Biochemist: The target is a sigma-70 family RNA polymerase sigma factor from Eubacteriales.

Target sequence: MENTLCDRSCFNREAALDRMRQVMCNELTDWQREVLQAVYFEGKTQAELANEYGKNRSTICRTLRRAEDRLRRFLKY

Starting minibinder: SEEEDEEEQLIRRVIRIIVKIYTAIRKAKQGGMSAEELEELLEEASKIYEEVKDVNEEAAELLKIYMEALEDVIEEMQQ

Folding the sequences together gives this model.
Amino acid sequence: MENTLCDRSCFNREAALDRMRQVMCNELTDWQREVLQAVYFEGKTQAELANEYGKNRSTICRTLRRAEDRLRRFLKY
Amino acid sequence: SEEEDEEEQLIRRVIRIIVKIYTAIRKAKQGGMSAEELEELLEEASKIYEEVKDVNEEAAELLKIYMEALEDVIEEMQQ
Repeated sequence: MENTLCDRSCFNREAALDRMRQVMCNELTDWQREVLQAVYFEGKTQAELANEYGKNRSTICRTLRRAEDRLRRFLKY
Repeated sequence: SEEEDEEEQLIRRVIRIIVKIYTAIRKAKQGGMSAEELEELLEEASKIYEEVKDVNEEAAELLKIYMEALEDVIEEMQQ
């Protein structure tokens, strides 16, 4: 049982950020994580990433969709 | 082509904006984002929240938590 004297709103936000970190680290393939990081963290376009890895844009798009589907599943809604 | 209903497409946008928020918070803690950039992201998230809150309460509640986390970061940066 958590201490009721704490600010629980802070716990909820920290728990959500930690949950996302866990899913990013543990529930995505290395390739899915790399593509998510390139697009969202580094700001690369899908076209730029496709060119860098010698892939079709559709391959990048499918990888992102698969990663998003796993995030949806593991973020519980 | 696969059929996707409007709710499914909206939920995909919720997941994407949550990922954007998470990565933006991490970048901000490393000094890689300005408060103005975070405020723009929060506005984008607010539009999605308004669309989803009457469609899928669980997705809306999840998005709201990440929006509040983003608000905390913006507030810290402006002190």

All structures and outcomes here come from comparing computed predictions, not from measurements.

The first step is E4V+R16Y+K20R. Binder E4 and R16 form salt bridges with target R65 and E68, and binder K20 rests against target Y40. Does this make the binder stick better?

Structural biologist: No, predicted binding is worse, so the starting design remains the current lead. Binder V4 makes no lasting contact, Y16 moves onto target Y40, and the new arginine only grazes that ring. Losing two charge pairs is the likely cost.

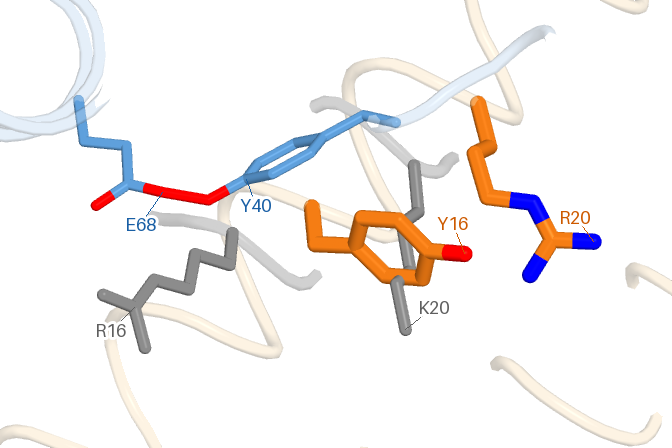
Binder R16Y+K20R near target Y40 and E68, with old side chains gray, new ones orange and target residues blue. Throughout, dashed lines are the polar contacts of just the one model drawn; only those that persist from model to model count as bonds in the text.

Biochemist: Binder I15 lies against target E68, L71 and R72. Binder Y66 touches target A16, L17 and M20 and hydrogen-bonds to the A16 backbone, while binder D72 pairs with target R13. What's the verdict on I15W+Y66M+D72W?

Structural biologist: Unfavourable, with far weaker predicted binding. W15 shifts to target R72 and L75, M66 keeps only target L17, and W72 meets target R13 without a salt bridge. Binder R12 also loses its bridge to target D69. Added bulk and lost polar bonds may both contribute.

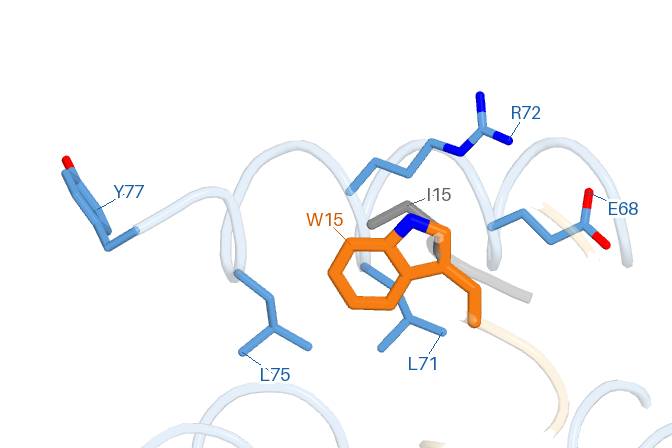
Binder I15W with target E68, L71, R72, L75 and Y77.

Biochemist: Back on the current lead, I15V+E58M+A69Y changes that same isoleucine, along with E58, which grazes target Y77, and A69, which touches target R13. Is it a gain or a loss?

Structural biologist: A large predicted loss. The binder has no reliable placement on the target, so contacts cannot explain the result.

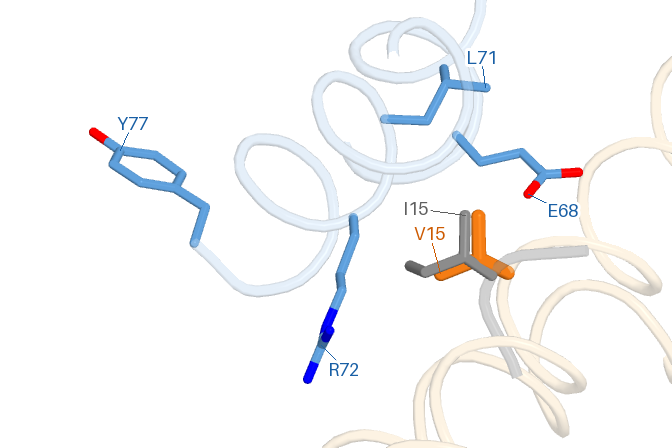
Binder I15V with target E68, L71, R72 and Y77.

Biochemist: Binder loop residue N56 has no stable contact, and I65 in helix 3 touches target R13. With N56L+I65L, is binding increased, decreased or unchanged?

Structural biologist: Decreased, in the prediction. L56 stays off the target, while L65 trades target R13 for N12 and A16. That trade may be poor, though the loop substitution could also matter.

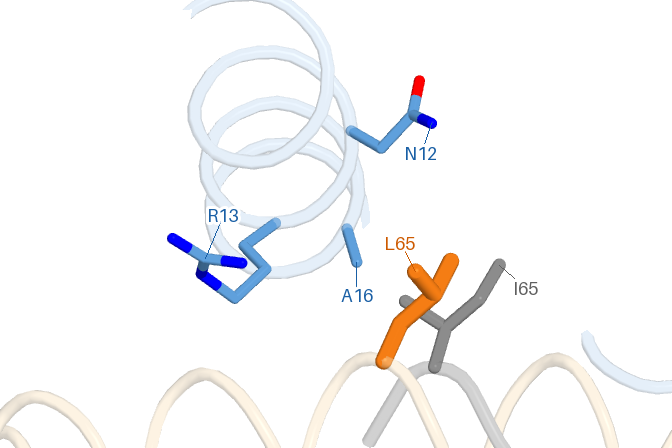
Binder I65L with target N12, R13 and A16.

Biochemist: Binder I18 in helix 1 brushes target M20, and binder A59 has no regular partner. Does I18M+A59S improve binding?

Structural biologist: Yes, predicted binding improves, and this becomes the current lead. M18 lightly touches target M20 and L75, while binder S59 has no partner. Flexible methionine may suit that hydrophobic patch, but such faint contacts explain little.

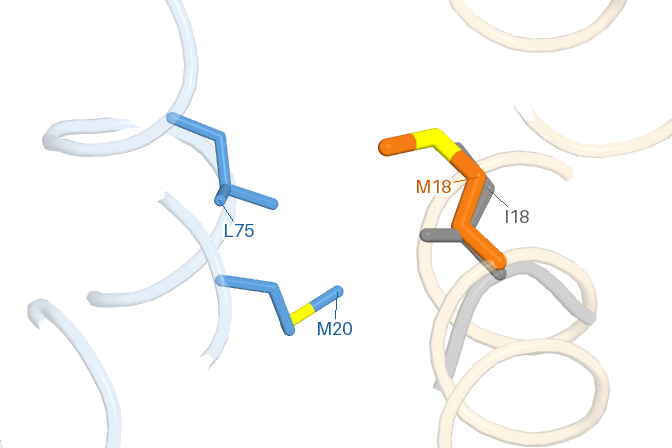
Binder I18M with target M20 and L75.

Biochemist: Binder R12 now bridges target E68 and D69 and hydrogen-bonds to the R65 backbone. Binder V19 touches target M24 and Y40, and binder T23 skims Y40. What's the verdict on R12S+V19T+T23M?

Structural biologist: Unfavourable, with much weaker modelled binding. S12 disengages and T19 keeps only target Y40, although M23 reaches target M24, L36, Q37 and F41. Losing the arginine's network and putting a hydroxyl in a greasy site probably outweigh the new packing.

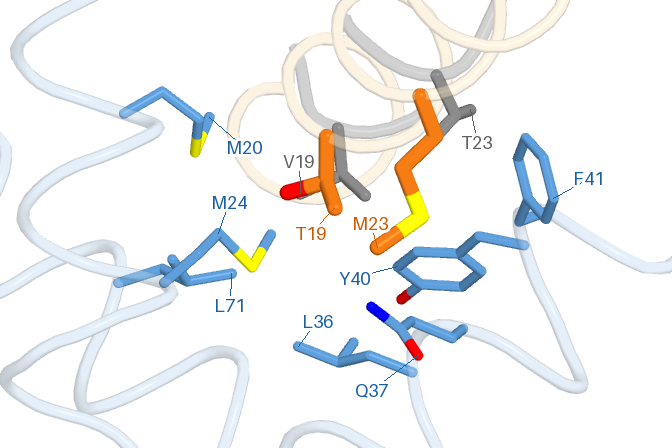
Binder V19T+T23M with target M24, L36, Q37, Y40 and F41.

Biochemist: Binder Y22 covers target M20, R21 and M24, and the binder's E68 and D72 both pair with target R13. Would Y22L+E68W+D72Q be a gain or a loss?

Structural biologist: A large computed loss. L22 touches target L17, M20 and R21, W68 lies against target S9 and R13, and binder Q72 lets go. Removing both acidic partners of target R13 is a plausible cause, as is losing the tyrosine ring.

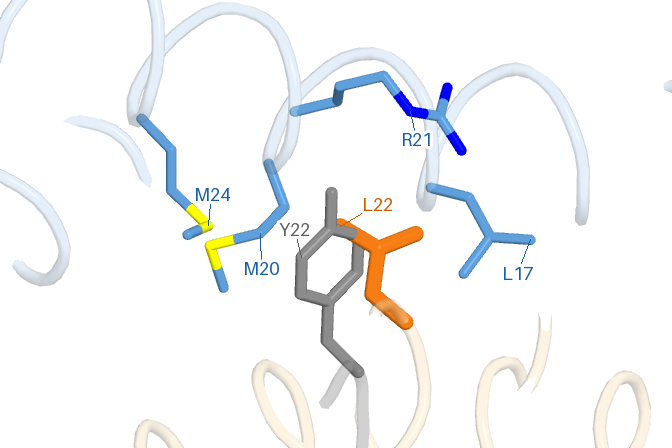
Binder Y22L with target L17, M20, R21 and M24.

Biochemist: S1A+I11L+I15S+Y22F changes binder I15 and Y22 again, plus the uninvolved S1 and I11, which touches target R72. How would you classify its effect on binding?

Structural biologist: Predicted binding is greatly decreased. L11 and F22 keep their predecessors' partners, with F22 adding target L17, but S15 retains only target E68. Serine is probably too small and polar there, though its effect isn't isolated.

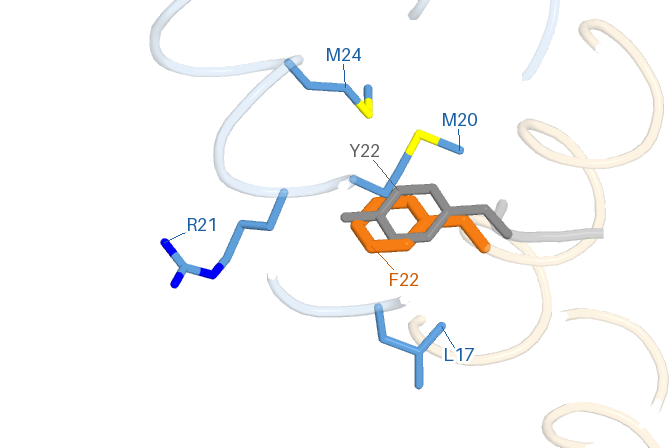
Binder Y22F with target L17, M20, R21 and M24.

Biochemist: Binder E2 grazes target R65, I11 touches target R72, M18 brushes target M20 and L75, and I65 meets target R13. Does E2H+I11E+M18N+I65W help?

Structural biologist: No, binding is expected to weaken. Binder E11 gains a salt bridge to target R72, but binder E8 loses its own. N18 only grazes target M20, and W65 moves to target N12 and A16. The step seems to swap one bridge for another while sacrificing hydrophobic contact.

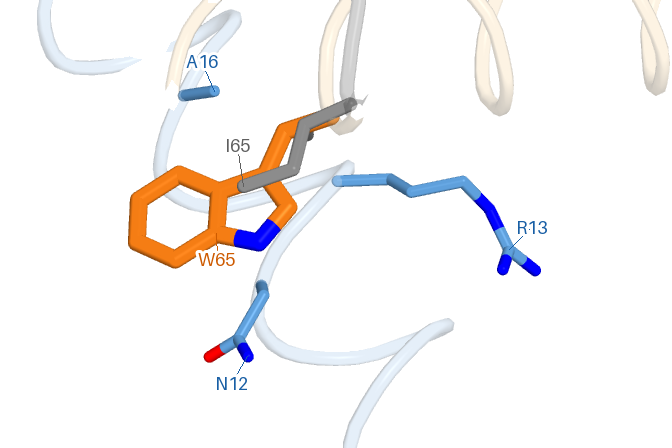
Binder I65W with target N12, R13 and A16.

Biochemist: E4H+R12A+I15Y+D72Y replaces the binder's charged partners for target R65, E68, D69 and R13, plus the isoleucine on target L71. What's the verdict?

Structural biologist: Unfavourable, with weaker predicted binding. H4 and A12 lose contact, Y72 only skims target R13, and Y15 shifts to target R72 and L75, as tryptophan does. The lost salt bridges likely hurt, and an aromatic ring may fit poorly at position 15.

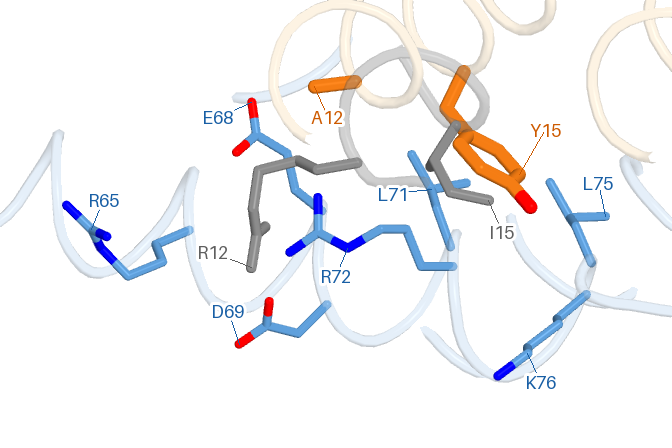
Binder I15Y+R12A with target R65, E68, D69, L71, R72 and L75.

Biochemist: Binder R12 holds target E68 and D69, binder E43 in helix 2 has no partner, and binder E68 pairs with target R13. Is R12T+E43K+E68G a gain or a loss?

Structural biologist: A predicted loss. T12 hydrogen-bonds to target R72, and G68 hardly reaches target R13. That bond probably cannot replace the salt bridges, and glycine may loosen helix 3.

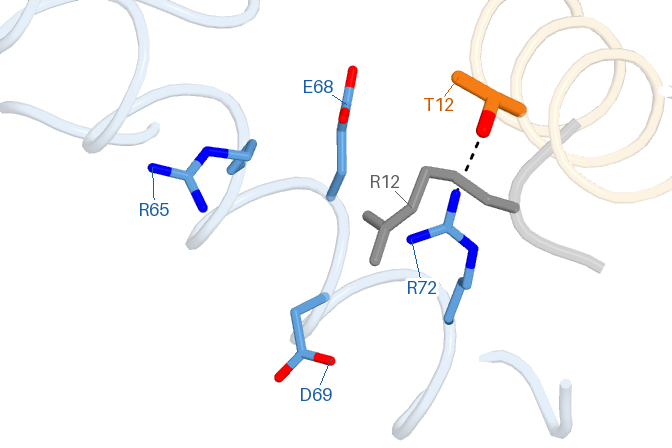
Binder R12T with target R65, E68, D69 and R72.

Biochemist: Binder I15 sits on target E68, L71 and R72. Binder T23 and E58 graze target Y40 and K76 respectively, and binder L62 has no stable contact. How do you classify I15L+T23F+E58P+L62M?

Structural biologist: Modelled binding is increased, making this the current lead. L15 keeps the same partners, and F23 settles against target M24, Q37 and F41. Binder M62 and M18 engage target Y77, which P58 brushes. Broader hydrophobic packing likely helps, though no single substitution can take the credit.

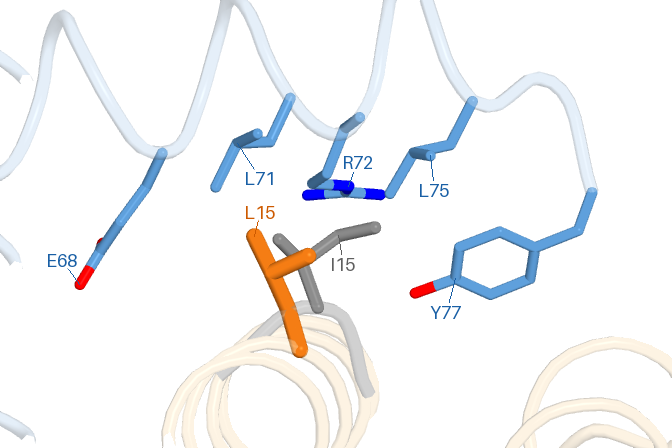
Binder I15L with target E68, L71, R72, L75 and Y77.

Biochemist: Binder V14 and A24 lightly touch target Y77 and F41 respectively. Does V14Q+A24L make it stick better?

Structural biologist: No, predicted binding worsens. Neither new side chain holds a contact, and binder M18 slips off target Y77. Polar glutamine may disturb that hydrophobic cluster.

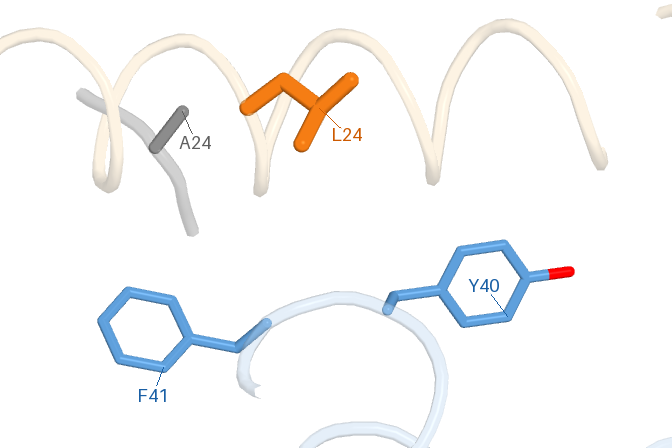
Binder A24L with target Y40 and F41.

Biochemist: Binder F23 contacts target M24, Q37 and F41, binder P58 brushes target Y77, and binder A60 has no partner. What's the verdict on F23M+P58E+A60G?

Structural biologist: Unfavourable, with weaker computed binding. M23 exchanges target M24 for L36, and E58 leans on target Y77. Methionine may fill the patch less well than a flat ring, or glycine may destabilise helix 3.

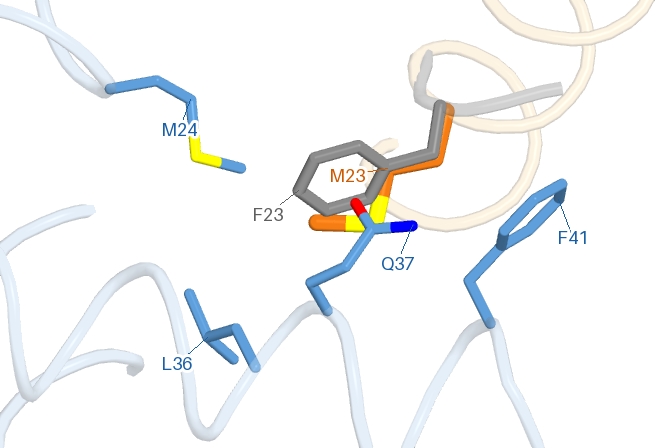
Binder F23M with target M24, L36, Q37 and F41.

Biochemist: Binder I11 now only grazes target R72, binder R26 skims target R21, and binder E36 makes no lasting contact. Would I11A+R26M+E36P be a gain or a loss?

Structural biologist: A predicted gain, so this becomes the current lead. A11 brushes target R72 and Y77, M26 brushes target F41, and P36 stays clear. Binder Y22 adds target L17, and binder F23 adds target L36 and Y40. Removing a positive charge near target R21 may let helix 1 settle better, but the faint direct contacts leave the cause uncertain.

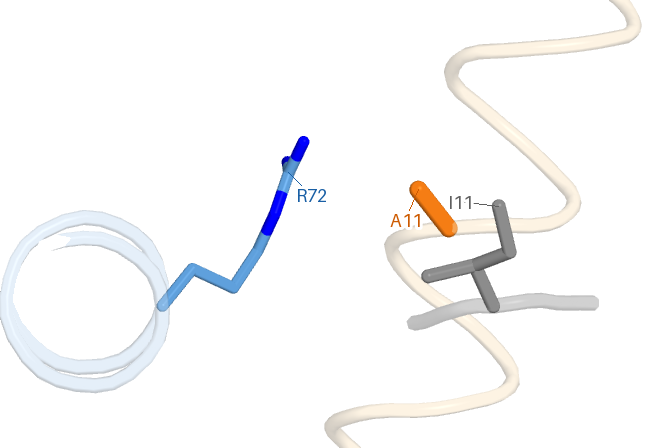
Binder I11A with target R72.

Biochemist: Binder F23 now spans target M24, L36, Q37, Y40 and F41. Binder K27 hydrogen-bonds to the backbone of target F41, and binder D72 pairs with target R13. How do you classify F23W+K27I+D72E?

Structural biologist: Predicted binding is decreased. W23 keeps only target Q37 and F41, I27 touches F41 without the hydrogen bond, and E72 preserves the salt bridge. Tryptophan may be too bulky, and the lost bond may add to the cost.

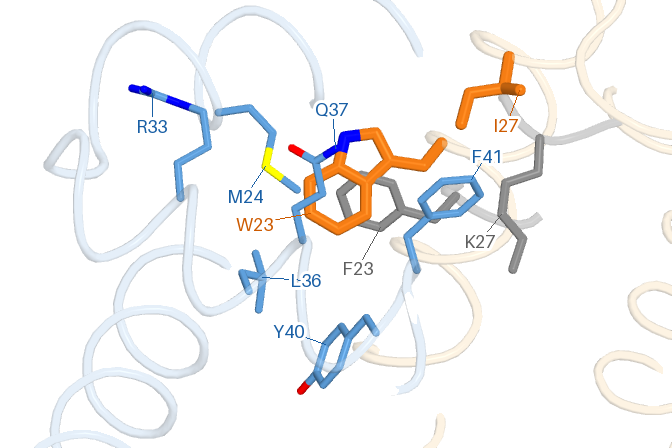
Binder F23W+K27I with target M24, L36, Q37, Y40 and F41.

Biochemist: Which design comes out best overall?

Structural biologist: The one carrying I18M+A59S, I15L+T23F+E58P+L62M and I11A+R26M+E36P. It is predicted to bind far better than the start, with a confidently modelled interface.

Final sequence: SEEEDEEEQLARRVLRIMVKIYFAIMKAKQGGMSAPELEELLEEASKIYEEVKDVNEPSAEMLKIYMEALEDVIEEMQQ

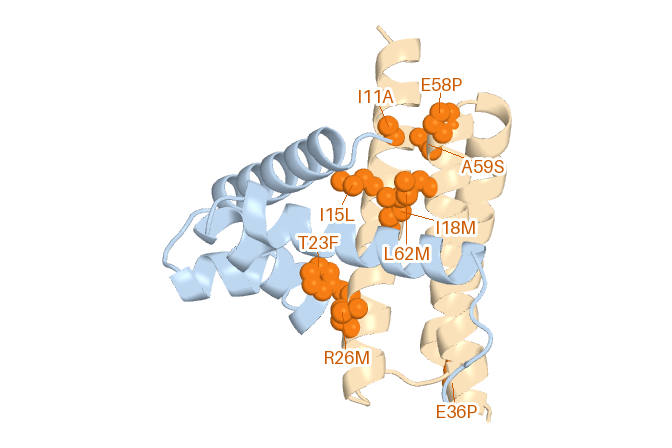
The final complex, with the target pale blue, the binder pale orange and side chains that differ from the start as orange spheres.

Biochemist: What does this target want from a binder?

Structural biologist: The predictions favour a hydrophobic stripe along binder helix 1: a medium aliphatic side chain at 15 against target L71, valine at 19, tyrosine at 22 over target M20 and M24, and phenylalanine at 23 beside target Y40 and F41. Binder methionines 18 and 62 meet target Y77, while binder Y66 and K27 hydrogen-bond to the target backbone.

Around that stripe, they favour complementary charges: binder R12 and R16 for the acidic patch at target E68 and D69, binder E8 for target R72, and binder E68 and D72 for target R13.

They disfavour stripping those charges, placing small or aromatic residues at 15, replacing F23 with methionine or tryptophan, and putting glycine in helix 3. Every step combines substitutions, so each preference remains an inference.